Biochemist: The target is a bacterial DAK2 domain-containing protein, with this sequence: MQSFPNAGGGAIVEAMAARIVENKAYLSEIDGKIGDGDHGVNMAKGFGMAAERLKGRDASLAEAFALLGEVLMGEIGGSMGPLYGMTFTEFAEAIEGREAIDAALFSTMLHKGL

The starting minibinder is: MNDIMGFMVVELMKQIVLANPNIEEMVFDFVKEIFDMLARELRRRYGSNAPPNSSATVEDDEAVITLSRDDDDEEKRITFRKR

The predicted pose of the binder on its target:
């Protein structure tokens, strides 16, 4: 059965944040057709802040998702903060306390947060 | 907004597989589910005639997510390949 560890998963979130920051202009562009065009900048800001706080820590994926959720919810205003902050908070809650994340758990996590 | 969430989830999955290459096939199955969920949300919000700004194709050895606009603007592709 395939699985991946919760432990050390903070590095995954840091890498994800780097890609989001690199693509903030694109993310704002695709948001501009539907929204007010600042979601990419706010997303990059929130992920960047979370990545900075994760730097040097040996955080689990659950811990990193929880921190990301807190940052998005508390530091990013408007409707975007609660929407994406709740998503990552739900991801964290679904996998906290689990050593290994298999297909069933990962699917559960995604369905809860999305 | 759902396009941004799709981008984030795909990026998450890419980083998971880069860190854990032994789970590539597990991730391919989830890319299909994620894009089905996002497509349903876009259809719900904008109806069946709403412009699709994203699509996904999953093959045996790669998952490709395409972000584009109805007015034929630049297309961006995100590719996730089996090693």
């Amino acid at each position: 059965m395939q699985s991946f560890p919760n432990a050390g998963g903070g590095a995954i979130v840091e890498a994800m944040a780097a890609r989001i920051v690199e693509n903030k202009a694109y993310l704002s562009e695709i948001d501009g057709k539907i929204g007010d065009g600042d979601h990419g900048v706010n997303m990059a800001k929130g992920f960047g802040m979370a990545a900075e706080r994760l730097k040097g820590r040996d955080a689990s994926l659950a811990e990193a998702f929880a921190l990301l959720g807190e940052v998005l919810m508390g530091e990013i205003g408007g409707s975007m903060g609660p929407l994406y902050g709740m998503t990552f908070t739900e991801f964290a809650e679904a996998i906290e306390g689990r050593e290994a994340i298999d297909a069933a758990l990962f699917s559960t996590m995604l369905h809860k947060g999305l | 907004m759902n396009d941004i969430m799709g981008f984030m989830v795909v990026e998450l999955m890419k980083q998971i597989v880069l860190a854990n290459p032994n789970i590539e096939e597990m991730v391919f199955d989830f890319v299909k589910e994620i894009f089905d969920m996002l497509a349903r949300e876009l259809r719900r919000r904008y109806g069946s005639n709403a412009p699709p700004n994203s699509s996904a194709t999953v093959e045996d050895d790669e998952a490709v997510i395409t972000l584009s606009r109805d007015d034929d603007d630049e297309e961006k592709r995100i590719t996730f390949r089996k090693r």

Every structure and binding outcome here is computed, not measured.

Trial 1 changes binder Glu11 to Arg and Tyr46 to Trp. What happens?

Structural biologist: Glu11 lies against target Arg19, while Tyr46 has no stable partner. Predicted affinity is much lower, with no reliable pose. Two arginines may repel, though Trp46 could also contribute. The starting design remains the running best.

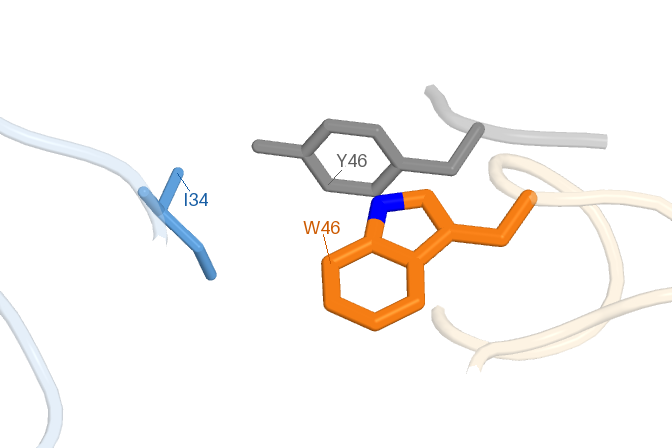
Tyr46 to Trp, overlaid on the earlier pose near target Ile34, with the old side chain gray, the new orange and the target blue. Throughout, dashed lines are the polar contacts of just the one model drawn; a bond that most other predictions lack is treated as absent in the text.

Biochemist: What about Ile23 to Val in trial 2?

Structural biologist: This loop residue rests on target Gln2, Ser3 and Phe4. Predicted affinity is higher, making this the running best. Valine keeps all three partners, while binder Met26 gains target Phe106 and binder Phe30 gains target Leu110. The smaller side chain may let the second helix settle closer.

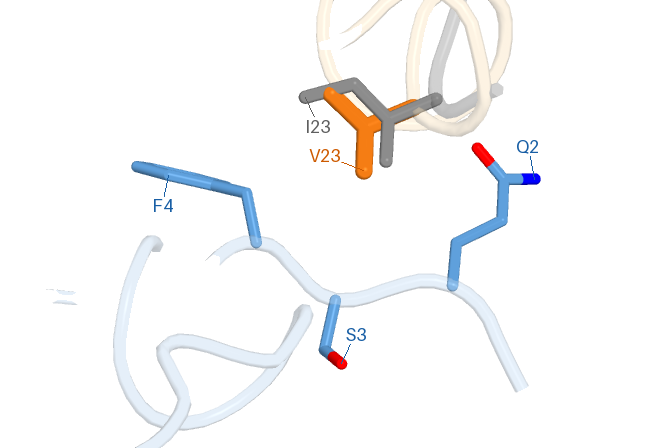
Ile23 to Val beside target Gln2, Ser3 and Phe4.

Biochemist: Trial 3 pairs Gly6 to Ala with Asn22 to Glu.

Structural biologist: Gly6, in the first helix, has no steady contact; loop residue Asn22 hydrogen-bonds to target Ser3's backbone. The pair gives higher predicted affinity and is kept. Glu22 only grazes the target and Ala6 gains no partner, so the contacts offer little explanation. Alanine may stabilize the helix.

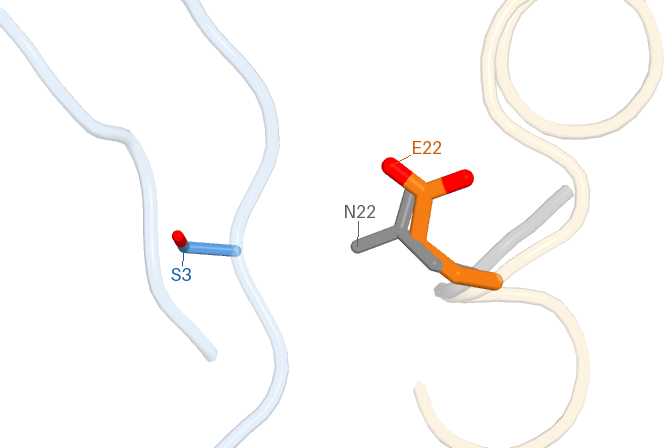
Asn22 to Glu beside target Ser3.

Biochemist: Trial 4 combines Asn2 to Ser, Ile4 to Thr, Phe7 to Met and Glu11 to Gln.

Structural biologist: Asn2 hydrogen-bonds to target Tyr84. Ile4 meets target Ile30, Asp31, His39 and Tyr84; Phe7 meets Ile20, Asn23, Tyr26 and Leu27; Glu11 meets Arg19. Predicted affinity ends up far lower, without a credible pose, and the set is dropped. Altering so much of the first helix's binding face probably loosens it.

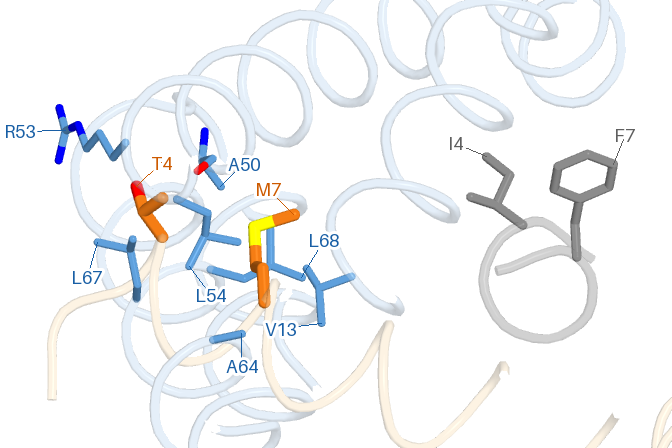
Phe7 to Met and Ile4 to Thr, overlaid on the earlier pose, with target residues including Val13, Ala50 and Leu54.

Biochemist: And trial 5, with Ile16 to Val, Val23 to Thr, Glu33 to Asp and Ile78 to Trp?

Structural biologist: Ile16 touches target Phe4, Ile12 and Phe106, and Val23 still covers Gln2 through Phe4. Glu33 brushes target His111, and Ile78 brushes Tyr26. Lower predicted affinity leaves the running best unchanged. Val16 loses Phe106 and Thr23 keeps only Phe4, suggesting poorer packing. Asp33 and Trp78 add no contact.

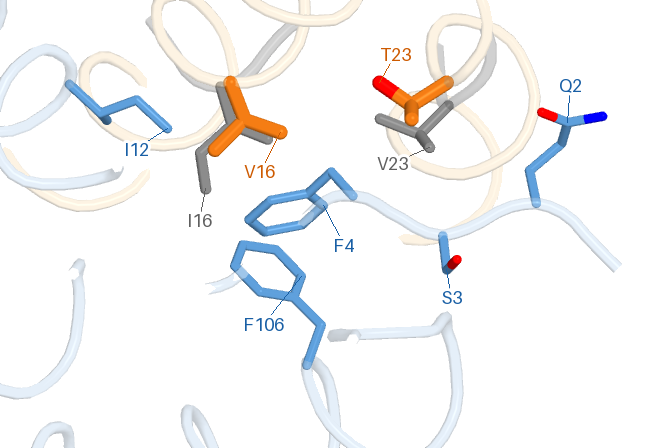
Ile16 to Val and Val23 to Thr with target Gln2, Ser3, Phe4, Ile12 and Phe106.

Biochemist: Trial 6 takes Phe7 to Asn and Leu12 to Glu.

Structural biologist: Phe7 occupies the target patch around Leu27, and Leu12 sits against target Met16 and Phe65. Predicted affinity is much lower and no dependable pose emerges, so neither stays. Burying polar or charged groups against these largely oily surfaces is probably costly.

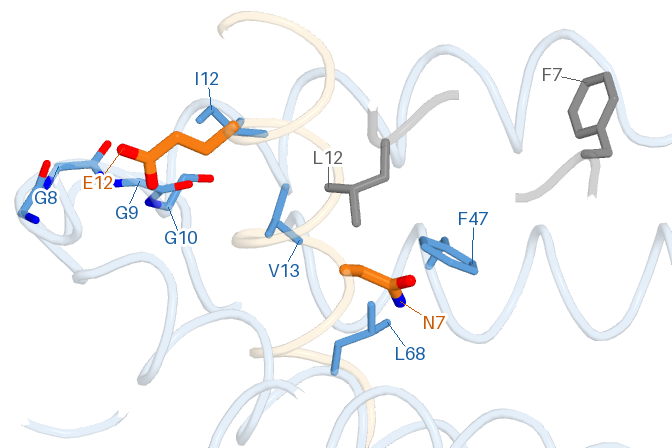
Phe7 to Asn and Leu12 to Glu, overlaid on the earlier pose, with target residues including Ile12, Val13 and Phe47.

Biochemist: Trial 7 brings Asp3 to Pro, Met8 to Leu, Met13 to Phe and Pro52 to Met.

Structural biologist: Asp3 touches target Ile30; Met8 touches Met43, Phe47 and Tyr84; Met13 touches Phe106 and Leu110. Pro52, in the first strand, has no regular partner. Predicted affinity comes out higher, and all four join the running best. Leu8 adds target Ile20, Phe13 keeps both partners, and Pro3 and Met52 reach target Ile34. Binder Glu11 also forms a salt bridge with target Arg19. Broader hydrophobic packing plausibly helps, but no single mutation can take the credit.

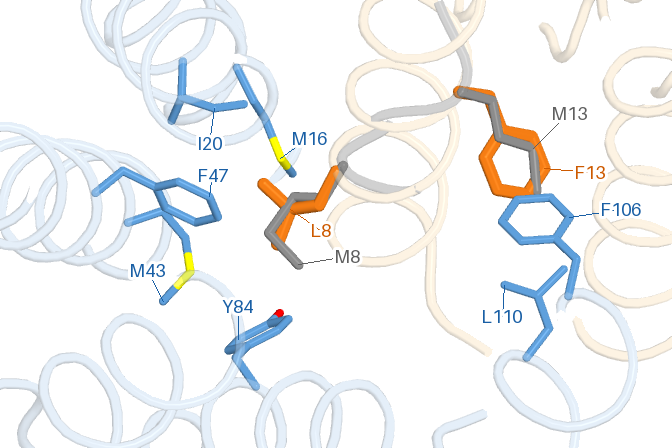
Met8 to Leu and Met13 to Phe among target Ile20, Met43, Phe47, Tyr84, Phe106 and Leu110.

Biochemist: How does Val9 to Leu fare in trial 8?

Structural biologist: Val9, in the first helix, contacts target Leu114. Predicted affinity is essentially unchanged, and valine stays. Leucine additionally reaches target Phe91, so there seems to be room, but an extra contact need not pay.

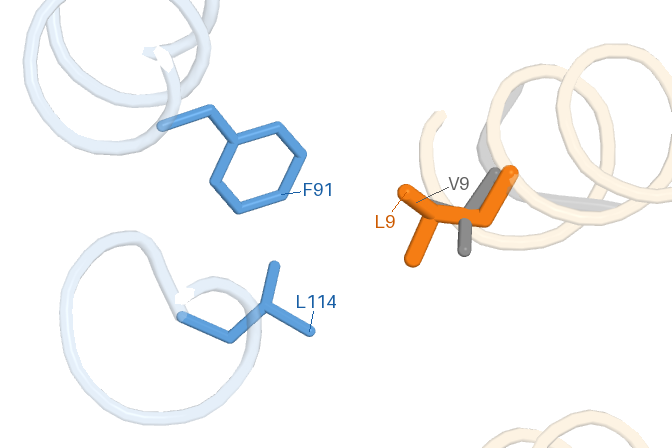
Val9 to Leu with target Phe91 and Leu114.

Biochemist: Trial 9 is Glu24 to His.

Structural biologist: Glu24, in the second helix, only skims target Gln2. Predicted affinity is far lower, with no trustworthy pose, so glutamate stays. So faint a contact cannot explain that; perhaps the acid stabilizes the start of its helix.

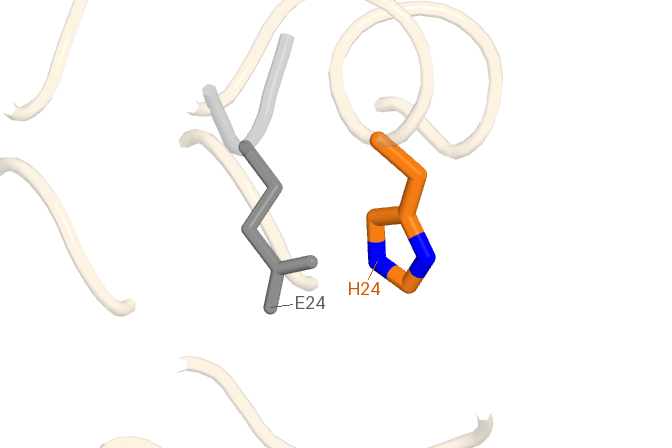
Glu24 to His, with no target residue close enough to draw.

Biochemist: Trial 10 changes Phe30 to Val and Tyr46 to Lys.

Structural biologist: Phe30 lies across target Phe106, Ser107 and Leu110, while Tyr46 grazes target Ile34. This variant has lower predicted affinity and is set aside. Val30 gains target Ala103 but loses Leu110, Lys46 has no steady partner, and binder Glu11's salt bridge disappears. Valine may cover this surface less well than the ring.

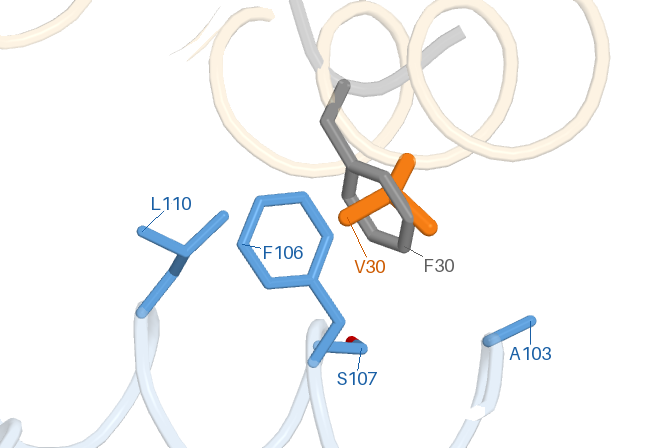
Phe30 to Val against target Ala103, Phe106, Ser107 and Leu110.

Biochemist: What of trial 11, Ala56 to Val and Lys76 to Tyr?

Structural biologist: Both are strand positions. Ala56 has no lasting contact; Lys76 touches target Tyr26 and Lys33 and salt-bridges to Glu29. Predicted affinity is higher, giving a new running best. Tyr76 gives up that bridge but keeps those neighbors and adds target Ile30 and Ile34, while binder Glu74 pairs with target Lys33. The broad ring probably suits this helical face, though Val56, still without a partner, could help by favoring strand structure.

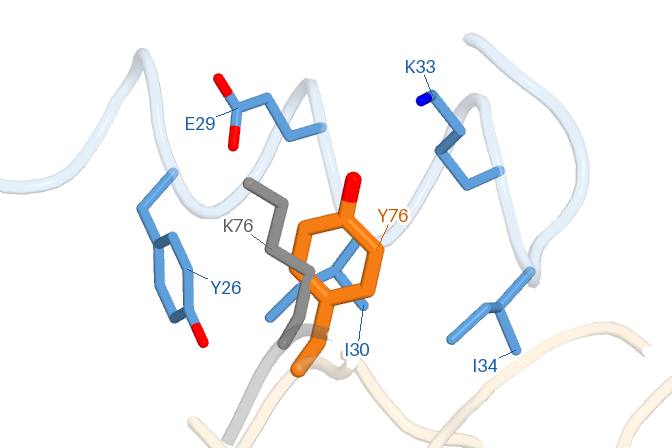
Lys76 to Tyr along target Tyr26, Glu29, Ile30, Lys33 and Ile34.

Biochemist: Trial 12 has Leu8 to Phe, Glu11 to Lys, Glu22 to Lys and Phe30 to Ile.

Structural biologist: Leu8 nestles among target Ile20, Met43, Phe47 and Tyr84, and Glu11 pairs with Arg19. Glu22 skims target Gln2 and Ser3; Phe30 spans Ala103 to Leu110. Much lower predicted affinity, with no convincing pose, rules the set out. Crowding at position 8, charge reversal at 11 and lost coverage at 30 are all candidates.

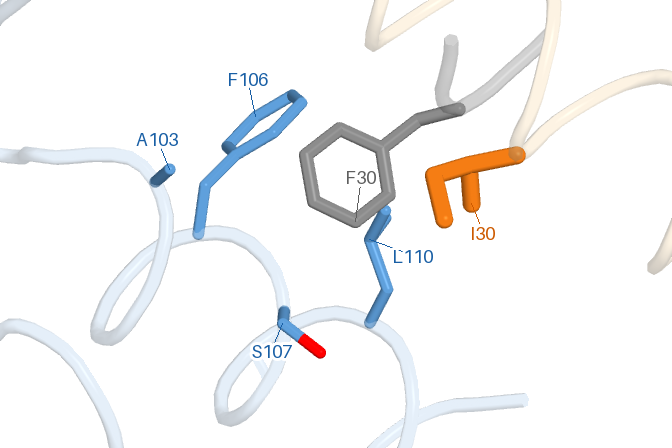
Phe30 to Ile, overlaid on the earlier pose, with target Ala103, Phe106, Ser107 and Leu110.

Biochemist: Trial 13 takes Met1 to Asp and Tyr76 back to Lys.

Structural biologist: Met1, at the binder's tip, rests on target Leu114, and Tyr76 on the helical face just described. Predicted affinity is far lower, so both are discarded. Asp1 trades Leu114 for a backbone hydrogen bond to target Tyr84, and Lys76 makes only its bridge to target Glu29. These polar links apparently cannot replace the lost packing.

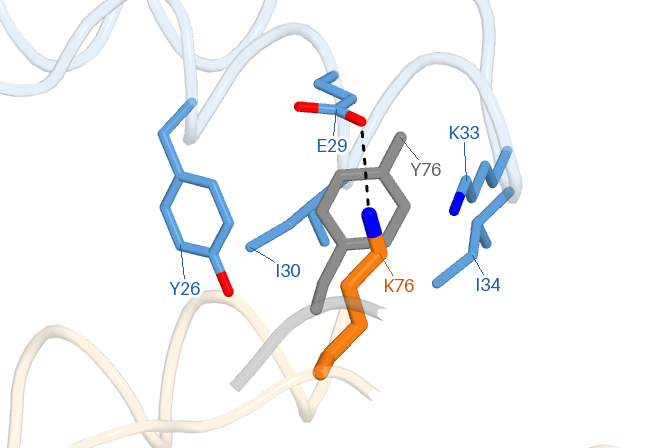
Tyr76 to Lys with target Tyr26, Glu29, Ile30, Lys33 and Ile34.

Biochemist: Trial 14 combines Met5 to Gln, Phe7 to Gln, Leu12 to Phe and Glu25 to Phe.

Structural biologist: Met5 touches target Tyr84, Thr87 and Leu114; Phe7 touches Asn23, Tyr26 and Leu27; Leu12 touches Met16 and Phe65; Glu25 brushes Gln2. The result is much lower predicted affinity, and none is kept. Gln5 hydrogen-bonds to target Thr87 and Phe12 reaches further, including to Ile12 and Phe106, but Gln7 retains only Leu27. Binder Met52 and Leu67 also leave target Ile34, so the bulkier Phe12 may shift the binder.

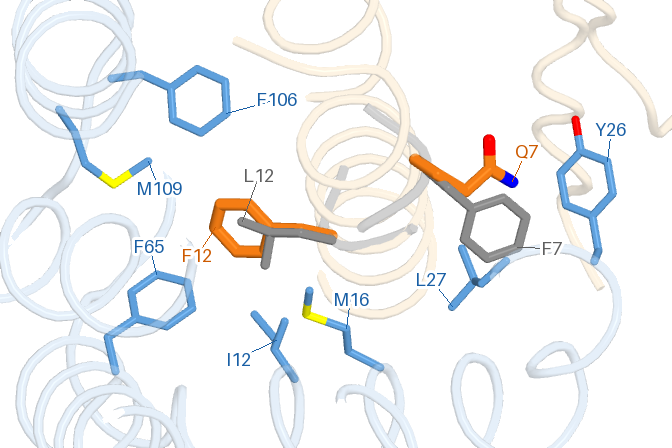
Leu12 to Phe and Phe7 to Gln with target residues including Met16, Tyr26, Leu27 and Phe65.

Biochemist: And Phe7 to Arg, Ala19 to Thr, Glu24 to Asp and Glu74 to Asn in trial 15?

Structural biologist: Phe7 has those same partners, Ala19 meets target Ile12, Glu24 skims Gln2, and Glu74 pairs with Lys33. Again predicted affinity is far lower, and the running best stands. Arg7 hydrogen-bonds to target Tyr26 but loses Asn23 and Leu27. Thr19 keeps its partner, while Asp24 and Asn74 have none. Losing the ring and the salt bridge could both matter.

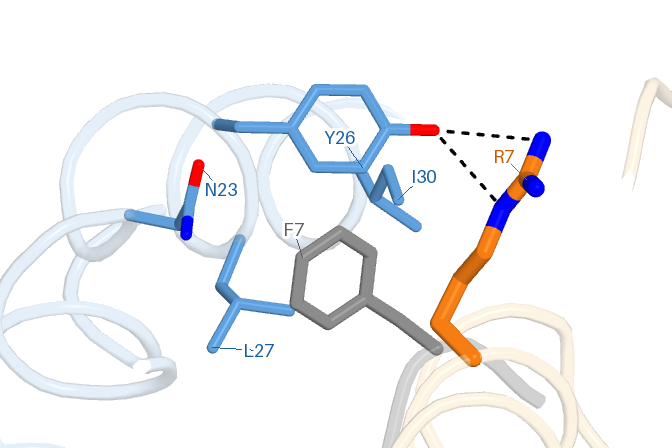
Phe7 to Arg near target Asn23, Tyr26, Leu27 and Ile30.

Biochemist: Trial 16 is Met1 to Asp alone.

Structural biologist: Met1's partner is target Leu114. Predicted affinity is much lower, so methionine stays. Asp1 finds no steady contact, and binder Tyr76 loses target Tyr26 and Ile30. A charge seems ill-suited beside that leucine. This mutation could therefore account for trial 13 by itself, leaving Tyr76's own contribution uncertain.

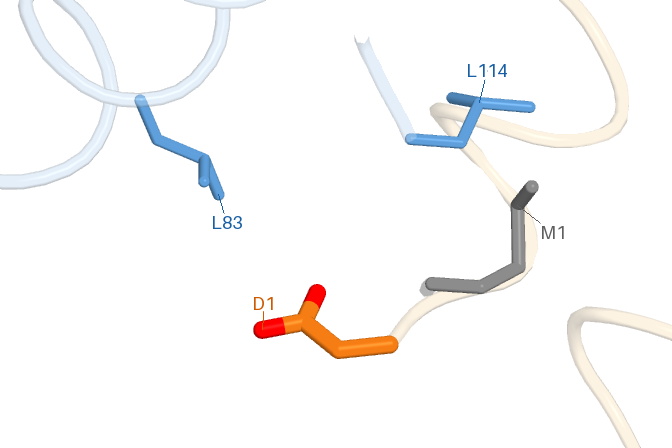
Met1 to Asp near target Leu83 and Leu114.

Biochemist: Trial 17 pairs Met1 to Asp with Phe30 to Thr.

Structural biologist: Met1 touches target Leu114; Phe30 covers Ala103, Phe106, Ser107 and Leu110. The pair has far lower predicted affinity and is dropped. Asp1 again lacks a partner, and Thr30 keeps only Phe106 and Ser107. Since Asp1 is so costly alone, threonine's share is unclear.

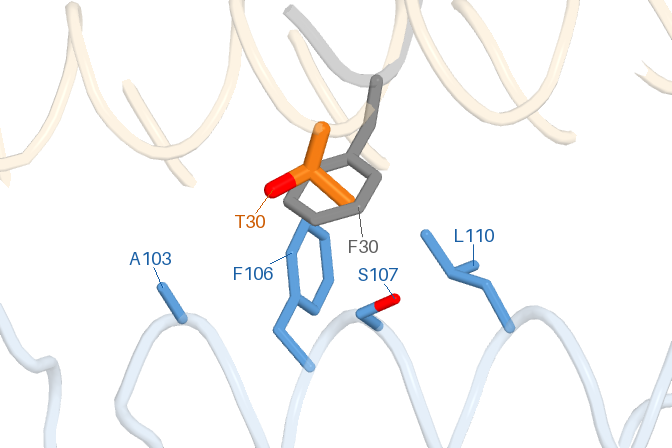
Phe30 to Thr against target Ala103, Phe106, Ser107 and Leu110.

Biochemist: Trial 18 changes Val31 to Ala and Glu41 to Arg.

Structural biologist: Both sit in the second helix without steady target contacts. Predicted affinity is much lower, and neither is adopted. The replacements gain no partners, but binder Phe13 loses target Leu110 and binder Val23 loses target Gln2. The binder's own packing or charge balance may be disturbed.

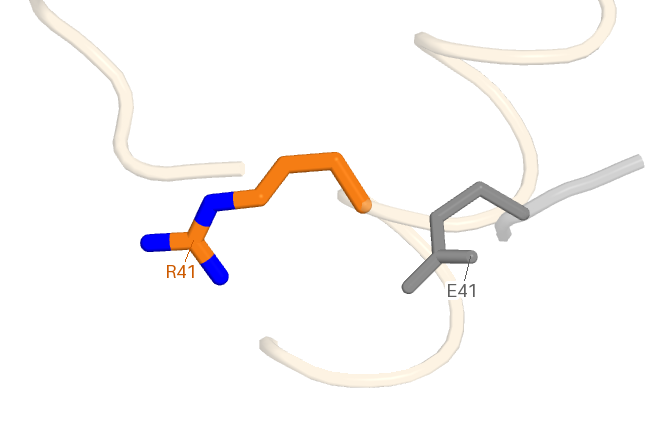
Glu41 to Arg, with the old binder overlaid on the new pose and no target residue close enough to draw.

Biochemist: Which design is best overall?

Structural biologist: The one from trial 11, which also carries the mutations of trials 2, 3 and 7. Its modelled interface is confident, and its predicted affinity is much higher than the starting design's. Its sequence is: MNPIMAFLVVELFKQIVLANPEVEEMVFDFVKEIFDMLARELRRRYGSNAPMNSSVTVEDDEAVITLSRDDDDEEYRITFRKR

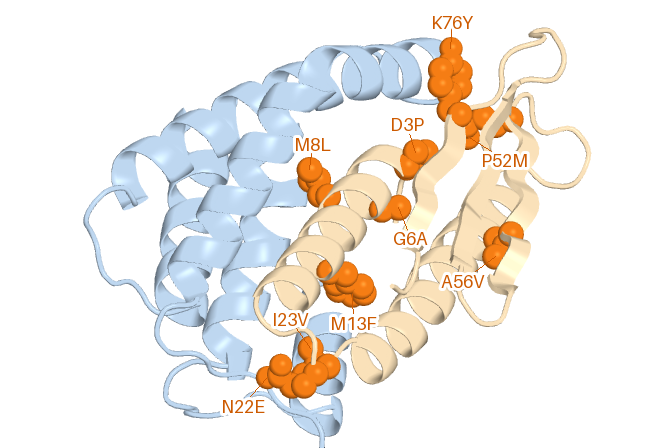
The final complex, with the target pale blue, the binder pale orange and side chains that differ from the start as orange spheres.

Biochemist: So what does this target want from a binder?

Structural biologist: The predictions favor broad hydrophobic coverage with charged pairs at the edges. The binder's first helix supplies Ile4 and Phe7 around target Leu27, Leu8 against Met43 and Phe47, Leu12 against Met16 and Phe65, and Phe13 and Ile16 against Phe106. Binder Met1 and Met5 cover target Leu114, and compact Val23 meets Phe4. From the second helix, Met26 and Phe30 cover the target from Ala103 to Leu110, while the sheet's Met52, Leu67 and Tyr76 gather around target Ile34. Acids at binder positions 11 and 74 complement target Arg19 and Lys33.

The clearest things to avoid are Asp at binder position 1 and His at 24, each costly alone. The predictions also disfavor variants that replace Phe7 or Glu11, shrink Phe30, or put charge or extra bulk at position 12, though those mutations always came with others. Even positions away from the interface, such as 31 and 41, call for care.